Scientist: What surface does this nanobody cover on the lysozyme inhibitor LprI N-terminal domain-containing protein from Ralstonia insidiosa?

The target sequence is: MKEVWERNRLPTTTAQPAQQPSIDPWTAELARQADARIARQNAEAQTQQATIQRRSLNAGRCAELANDRNIITEWLRTAGSDADRARFRVLMQVNQSDLVRYGC

The starting nanobody is: QVQLVETGGGLVQAGGSLRLSCVASGGTSSTRVMGWFRQAPGKERDFVAGIYLSVGITYYQDSVKGRFTISRDNAKNTVYLQMNSLKPEDTAVYYCKASRSVDILPPSSYDVWGRGTLVTVSS

This is the structural model for those sequences.
Amino acid sequence: MKEVWERNRLPTTTAQPAQQPSIDPWTAELARQADARIARQNAEAQTQQATIQRRSLNAGRCAELANDRNIITEWLRTAGSDADRARFRVLMQVNQSDLVRYGC
Amino acid sequence: QVQLVETGGGLVQAGGSLRLSCVASGGTSSTRVMGWFRQAPGKERDFVAGIYLSVGITYYQDSVKGRFTISRDNAKNTVYLQMNSLKPEDTAVYYCKASRSVDILPPSSYDVWGRGTLVTVSS
Repeated sequence: MKEVWERNRLPTTTAQPAQQPSIDPWTAELARQADARIARQNAEAQTQQATIQRRSLNAGRCAELANDRNIITEWLRTAGSDADRARFRVLMQVNQSDLVRYGC
Repeated sequence: QVQLVETGGGLVQAGGSLRLSCVASGGTSSTRVMGWFRQAPGKERDFVAGIYLSVGITYYQDSVKGRFTISRDNAKNTVYLQMNSLKPEDTAVYYCKASRSVDILPPSSYDVWGRGTLVTVSS
């Protein structure tokens, strides 16, 4: 004389605790999956907005870094010594690191 | 905005030494290169030495190589020019420059200059 399962109509005459949904485990799992999807979508949107804001704040800096890369590229192409080329490669590494740092 | 103040100029006999200092203040985080230029009376302002602040790589005009040394103290936002074996032709007003570019040489309306310090080398 026992009922098992059911959607959310557990006889529920079971005292309705403070507000629990008396729902079957399958529906609860779908709700958890939906919540997880929404949380992931919100996190992704926040990440995208932060990236856009950084790029807007850094747009002038990114243009300066692109110009610097062109300058260092020309110095590498025209360098007259191995010592100068080595120095210019270090400056190019710094430039690349800064491009990443500023989201360019 | 970045502001630059030079000190250490003066009168010295040929063969002597001086050390110039350039203290930067204000928003210095975007400065890539600092350096020294000099201007003798009736002449254009000429490059002397530069330093890339993040990595300490230095660059010199040929006529000062081996006699002048540029250095930095990033904690104090200061760049130095040690001038040794001074000659009368080194007489000039020495200016500090700061640049947001890796190339300190091109003139730009956004370059930052100090007001200069006079170096006089007597024979």

Colleague: It covers a helical face. Counting sequentially along each chain, without antibody numbering, the binder's CDR2 loop lies against target R87, V90 and L91. CDR3 meets the hydrophobic I71, I72 and W75 and the acidic E64 and D68, while CDR1 lies near target R61. The structures are modelled, so every binding effect is a prediction rather than a measurement.

Scientist: If the binder carries S54N and V55T in CDR2, does binding get stronger?

Colleague: No, it is predicted to weaken. Position 54 grazes target V94 either way. V55 rests against target V90, whereas threonine only brushes V90, L91 and V94. Replacing a methyl with a hydroxyl may suit that greasy patch poorly, though the two mutations cannot be separated.

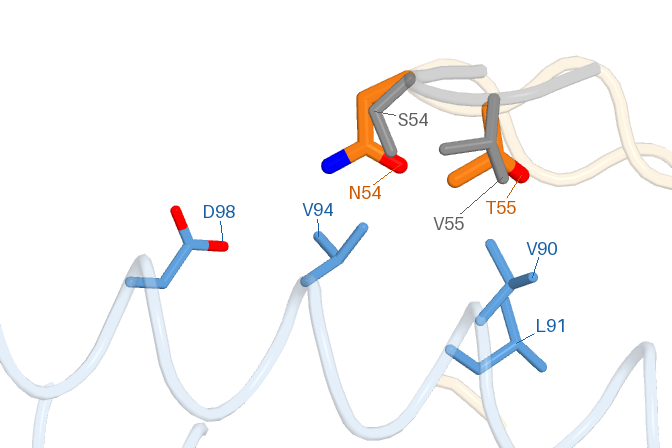
S54N and V55T near target V90, L91, V94 and D98, with old side chains gray, new ones orange and target residues blue. These views use one predicted model apiece and draw its polar contacts as dashes; the description keeps to bonds found in a majority of the models.

Scientist: Suppose I say Y52I with V102W impairs recognition. True?

Colleague: True, and severely, in the prediction. In the starting binder, Y52 leans on target L91, while V102 nestles among target D68, I71, I72 and W75 and hydrogen-bonds to D68 through its backbone. The variant has no reliable placement, so I can only infer that tryptophan is too bulky for the valine's niche.

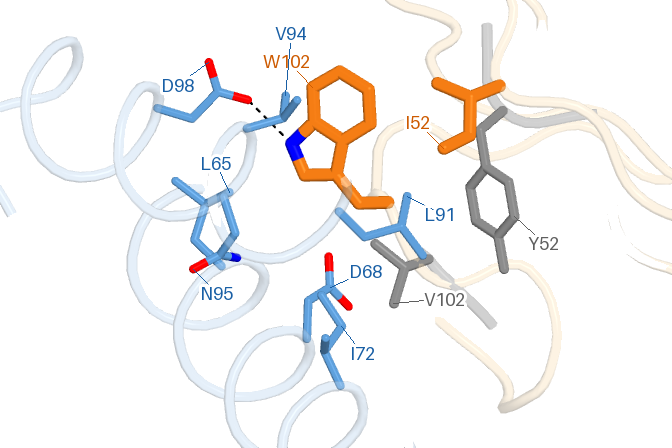
Y52I and V102W with target L65, D68, I72, L91 and their neighbours.

Scientist: How do S54D and S101G affect the thermodynamic favourability of binding?

Colleague: The computed favourability drops sharply. S54 only skims target V94, but S101 in CDR3 hydrogen-bonds to target D68. Glycine removes the hydroxyl and loosens the loop, while aspartate brings charge near a hydrophobic residue. Either could hurt, and the new contacts are too uncertain to read.

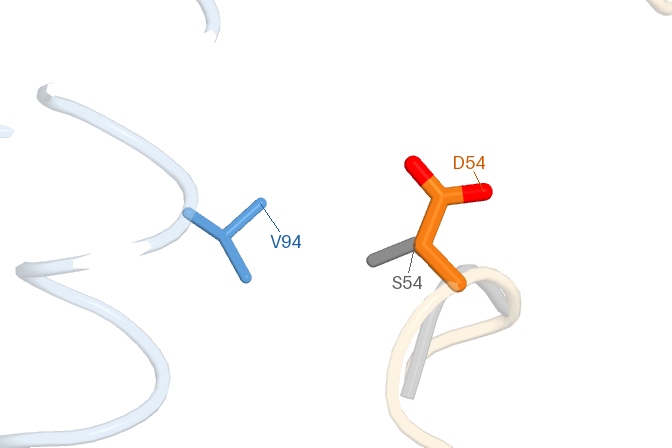
S54D beside target V94, with the variant laid onto the earlier design's pose.

Scientist: With Y52P and S101D, is the complex more or less stable?

Colleague: Much less stable, as modelled, with no trustworthy binding arrangement. Proline removes the ring that meets target L91 and may distort CDR2. Aspartate at 101 would replace a hydrogen-bond partner of target D68 with a charge likely to repel it.

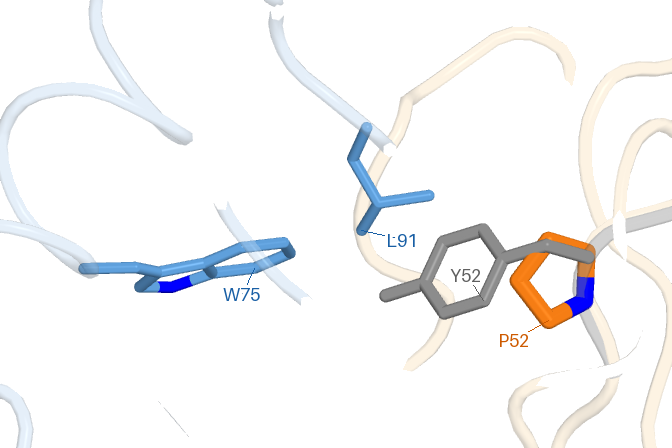
Y52P near target W75 and L91, overlaid on the earlier design's pose.

Scientist: Does the variant with R100G and S101D retain less affinity than the current lead?

Colleague: Yes, far less predicted affinity, and its position is unresolved. Binder R100 forms a salt bridge with target E64, despite lying near the positive R61. Glycine cannot make that bridge, so this pair removes a positive charge and adds a negative one opposite two target acids, plausibly a poor match.

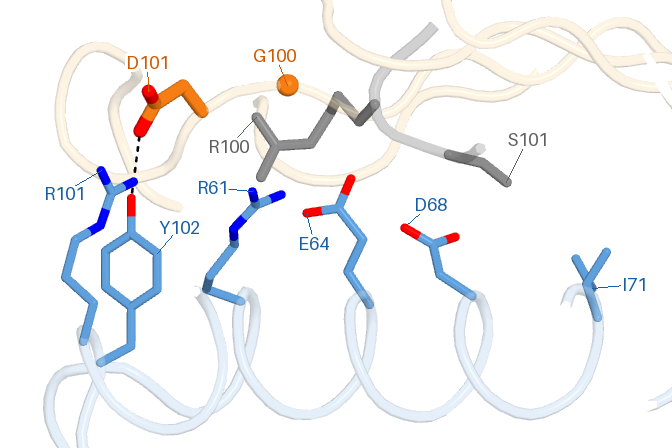
R100G and S101D with target residues including R61, E64, D68 and I71.

Scientist: Predict the outcome of Y52L and S54L on complex formation.

Colleague: They are predicted to leave it about unaffected, although the binder shifts. Position 52 moves from target L91 to W75, and L54 settles against target L91 and V94. Binder V55 picks up target R87 and L91, I57 trades target V90 and L91 for F88, and D103 loses target I71. The gains and losses seem to cancel, and the starting design remains the current lead.

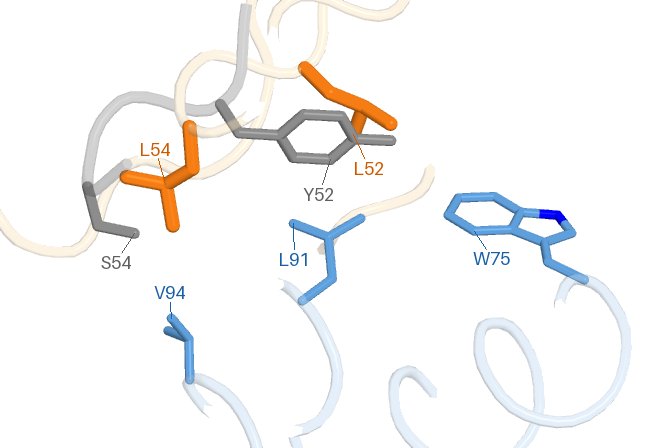
Y52L and S54L with target W75, L91 and V94.

Scientist: Would Y52H with D103S strengthen binding?

Colleague: No, it is expected to weaken instead. Histidine still meets target L91, but where D103 in CDR3 lies against target I71 and W75, the shorter serine reaches only W75. The binder also shifts, and its I57 loses target V90. Thinner coverage of both hydrophobic patches may be the cost.

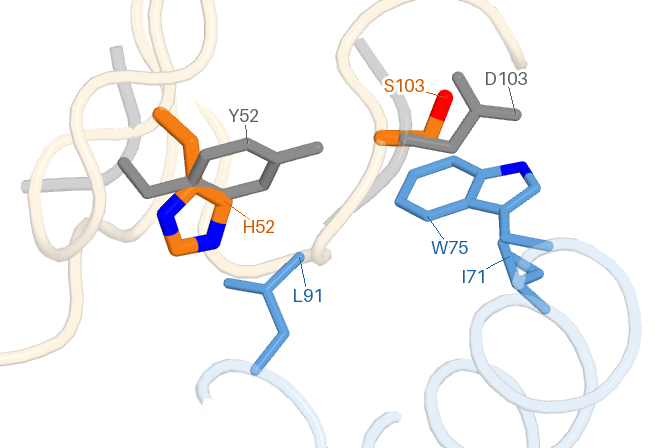
Y52H and D103S with target I71, W75 and L91.

Scientist: Is it true that Y52F with V102K impairs recognition?

Colleague: True, predicted recognition is badly impaired, and no dependable pose emerges. Phenylalanine keeps a ring like the one touching target L91. Lysine is the more drastic change: even with target D68 nearby, its charge would probably be costly to bury among I71, I72 and W75.

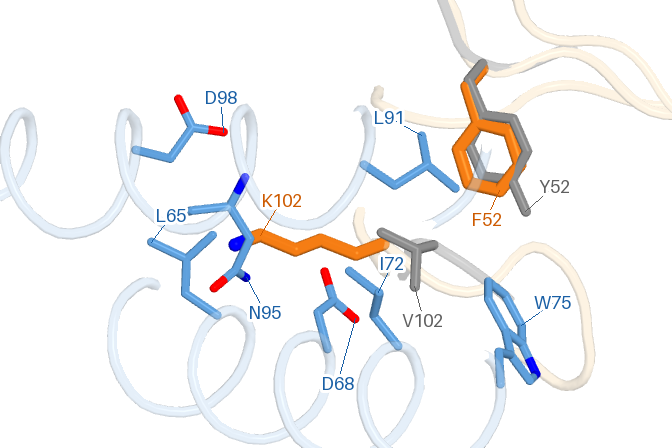
Y52F and V102K laid onto the earlier design's pose, with target residues including D68, I72, W75 and L91.

Scientist: What do D103N and S109Y, both in CDR3, do to the favourability of binding?

Colleague: It is essentially unaffected in the prediction, so neither is kept. Asparagine lies against target I71 and W75 just as aspartate does, suggesting that shape matters more than charge there. Position 109 makes no lasting target contact with either side chain.

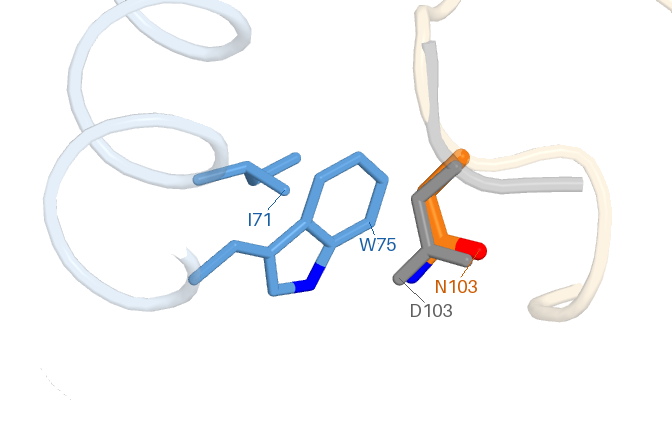
D103N beside target I71 and W75.

Scientist: If I57L and Y59D go into CDR2, is the complex more or less stable?

Colleague: About equally stable, as computed, and the current lead stays. Leucine covers target R87, V90 and L91 like its isomer isoleucine. Position 59 only grazes target R87 before and after, so the added acid finds no salt bridge.

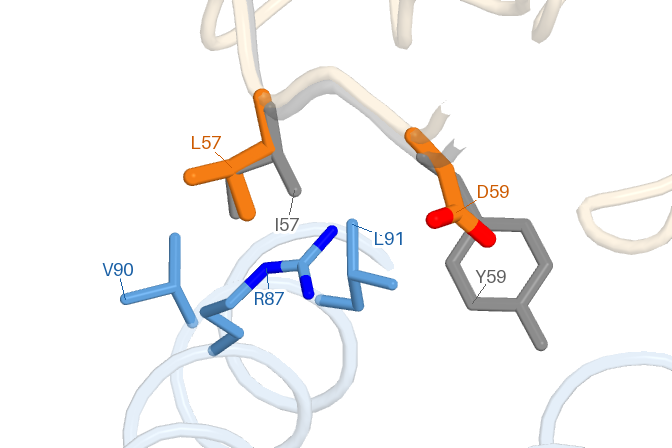
I57L and Y59D with target R87, V90 and L91.

Scientist: Does the variant with R32K and I57F retain less affinity than the current lead?

Colleague: No, it holds more predicted affinity and becomes the current lead. In CDR1, R32 bridges to target D98 but sits near the like-charged R61. K32 pairs with target D68 instead, which may ease repulsion. F57 keeps target R87, V90 and L91 as partners and offers them a broader, flat surface, although binder V55 slips from target V90. Either mutation could supply the gain.

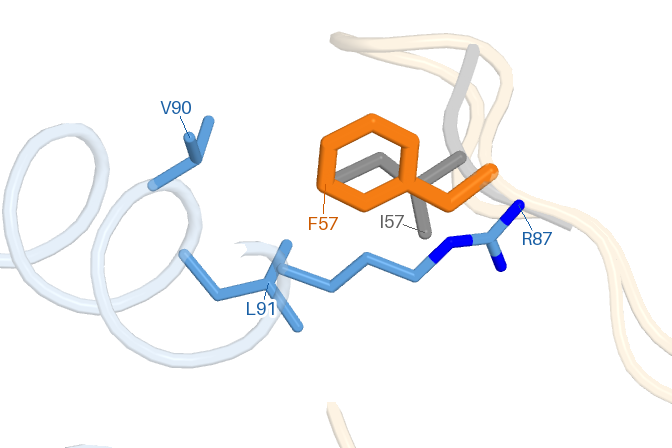
I57F with target R87, V90 and L91.

Scientist: From that design, what do you predict for complex formation with F57S and T58I?

Colleague: It is predicted to be strongly disfavoured, with no clear docking position. Small, polar serine can hardly replace a ring spanning target R87, V90 and L91. Binder T58 hydrogen-bonds to R87 through its backbone, which isoleucine could do in principle, unless it reshapes the loop.

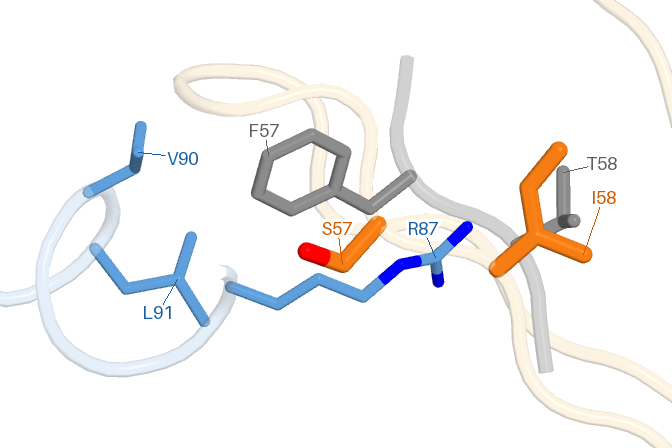
F57S and T58I near target R87, V90 and L91, overlaid on the earlier design's pose.

Scientist: If the binder carries V55I and R100Y, does it bind more strongly?

Colleague: No, modelled binding is far weaker, and the geometry is uncertain. V55 only brushes target V90, L91 and V94, while R100 pairs with target E64. Tyrosine cannot supply that salt bridge, which is a plausible cause, but extra bulk at 55 may contribute.

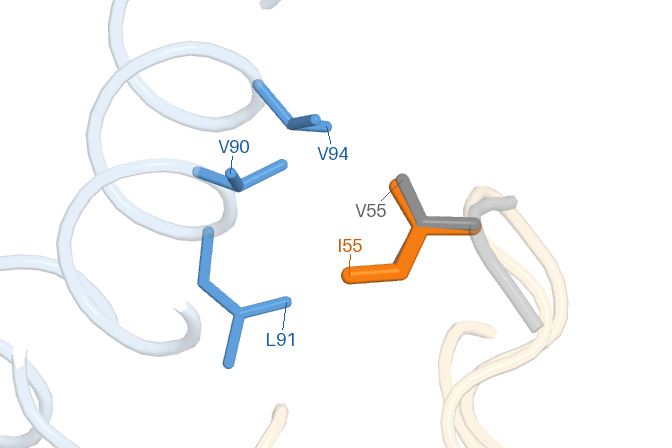
V55I with target V90, L91 and V94.

Scientist: My next statement is that F57S with Y110L impairs recognition. True?

Colleague: True, the predicted loss is large, and the binder has no convincing placement. Y110 in CDR3 has no persistent target contact to lose. Suspicion therefore falls again on removing the ring from target R87, V90 and L91, though an indirect effect on CDR3 remains possible.

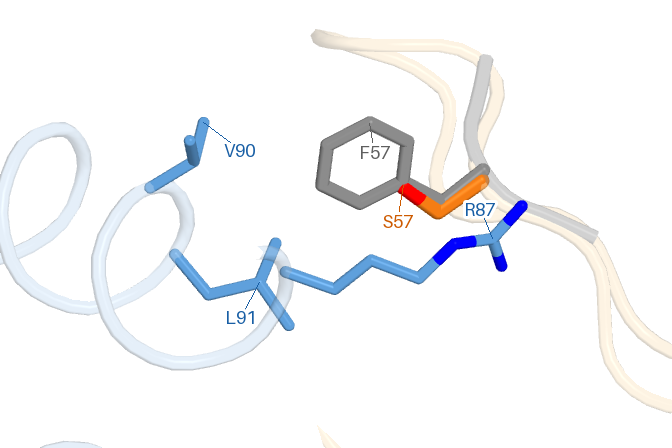
F57S laid onto the earlier design's pose, beside target R87, V90 and L91.

Scientist: How does the favourability of binding respond to V55I with F57Y?

Colleague: It goes down steeply in the prediction. I55 now presses against target V90 and L91, which valine only brushes, but Y57 loses both and keeps only R87. Perhaps the added hydroxyl suits that patch poorly, or the larger isoleucine crowds the ring away.

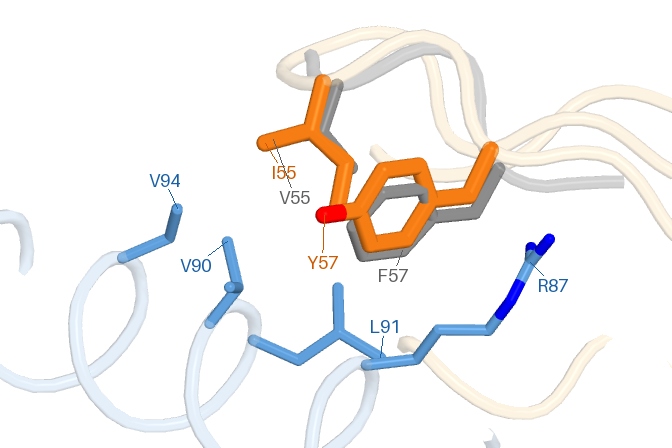
V55I and F57Y with target R87, V90, L91 and V94.

Scientist: Would S30R and Y110K make the complex more or less stable?

Colleague: More stable, as modelled, so both join the current lead. In CDR1, S30 scarcely reaches target R61, whereas arginine lies along it and forms a salt bridge with target E64, apparently tolerating the nearby like charge. K110 grazes E64, where tyrosine has no regular contact. Extra positive charge around that acid may explain the gain, with neither mutation isolated.

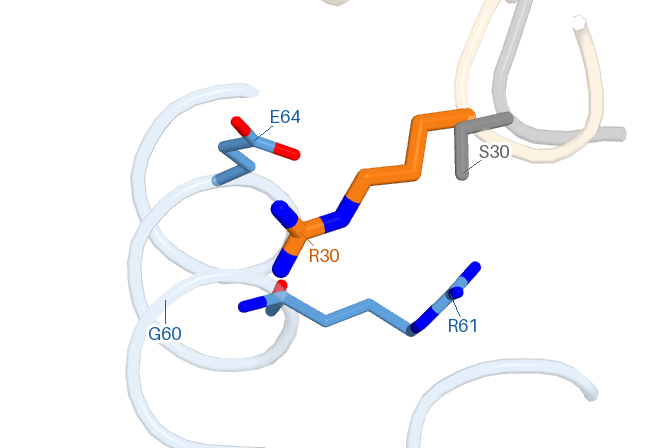
S30R with target G60, R61 and E64.

Scientist: Does a variant with F57I and L105Y retain less affinity than this current lead?

Colleague: Yes, it is predicted to retain less, so neither is kept. I57 still meets target R87, V90 and L91, and position 105 in CDR3 has no consistent contact either way. Binder K32 even gains packing against target D68, and V55 against V90. The contacts don't explain the loss, though it fits a preference for phenylalanine at 57.

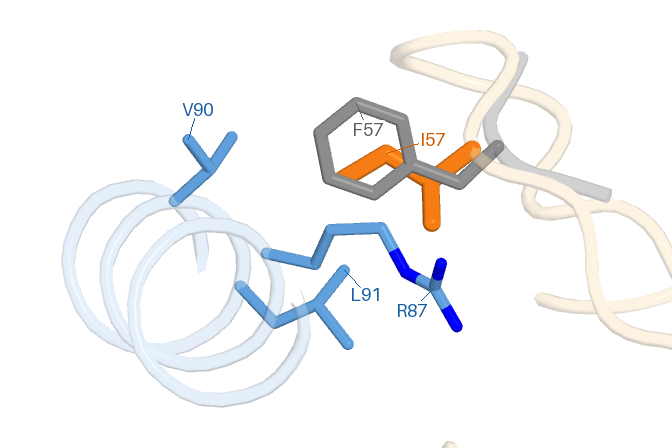
F57I with target R87, V90 and L91.

Scientist: Which design comes out best overall?

Colleague: The one carrying S30R, R32K, I57F and Y110K. It is predicted to bind far better than the start, with a confidently modelled interface.

Its sequence is: QVQLVETGGGLVQAGGSLRLSCVASGGTSRTKVMGWFRQAPGKERDFVAGIYLSVGFTYYQDSVKGRFTISRDNAKNTVYLQMNSLKPEDTAVYYCKASRSVDILPPSSKDVWGRGTLVTVSS

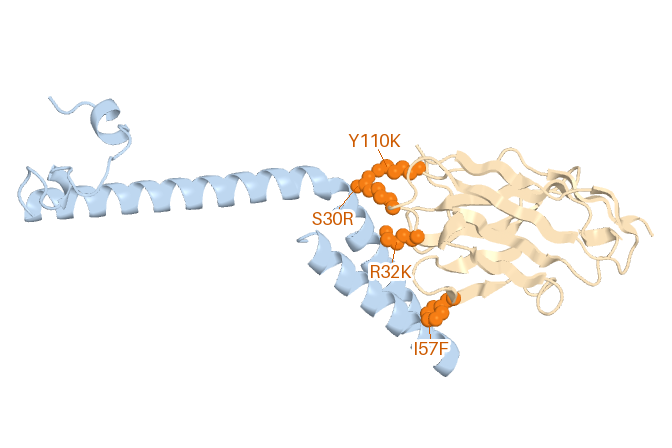
The whole final complex, with the target pale blue, the binder pale orange and side chains that differ from the start as orange spheres.

Scientist: So what does this target want from a binder?

Colleague: The mutations come in pairs, so individual preferences are inferences. The predictions favour positive side chains facing the target's acids, with binder R30 and R100 at E64 and K32 at D68. They also favour keeping S101 as a hydrogen-bond partner for target D68, and a compact hydrophobic V102 against target I71, I72 and W75. Aspartate or asparagine serves at binder position 103.

In CDR2, they favour phenylalanine at 57 across target R87, V90 and L91, supported by binder Y52 against L91 and the backbone of T58 bonded to R87. Leucine at 52 is tolerated alongside leucine at 54. The changes to avoid, on these predictions, are polar groups at 57, bulk or charge at 102, glycine or an acid at 101, and losing the arginine at 100. Replacing V55 also deserves caution, since both threonine and isoleucine appear only in variants predicted to bind more weakly.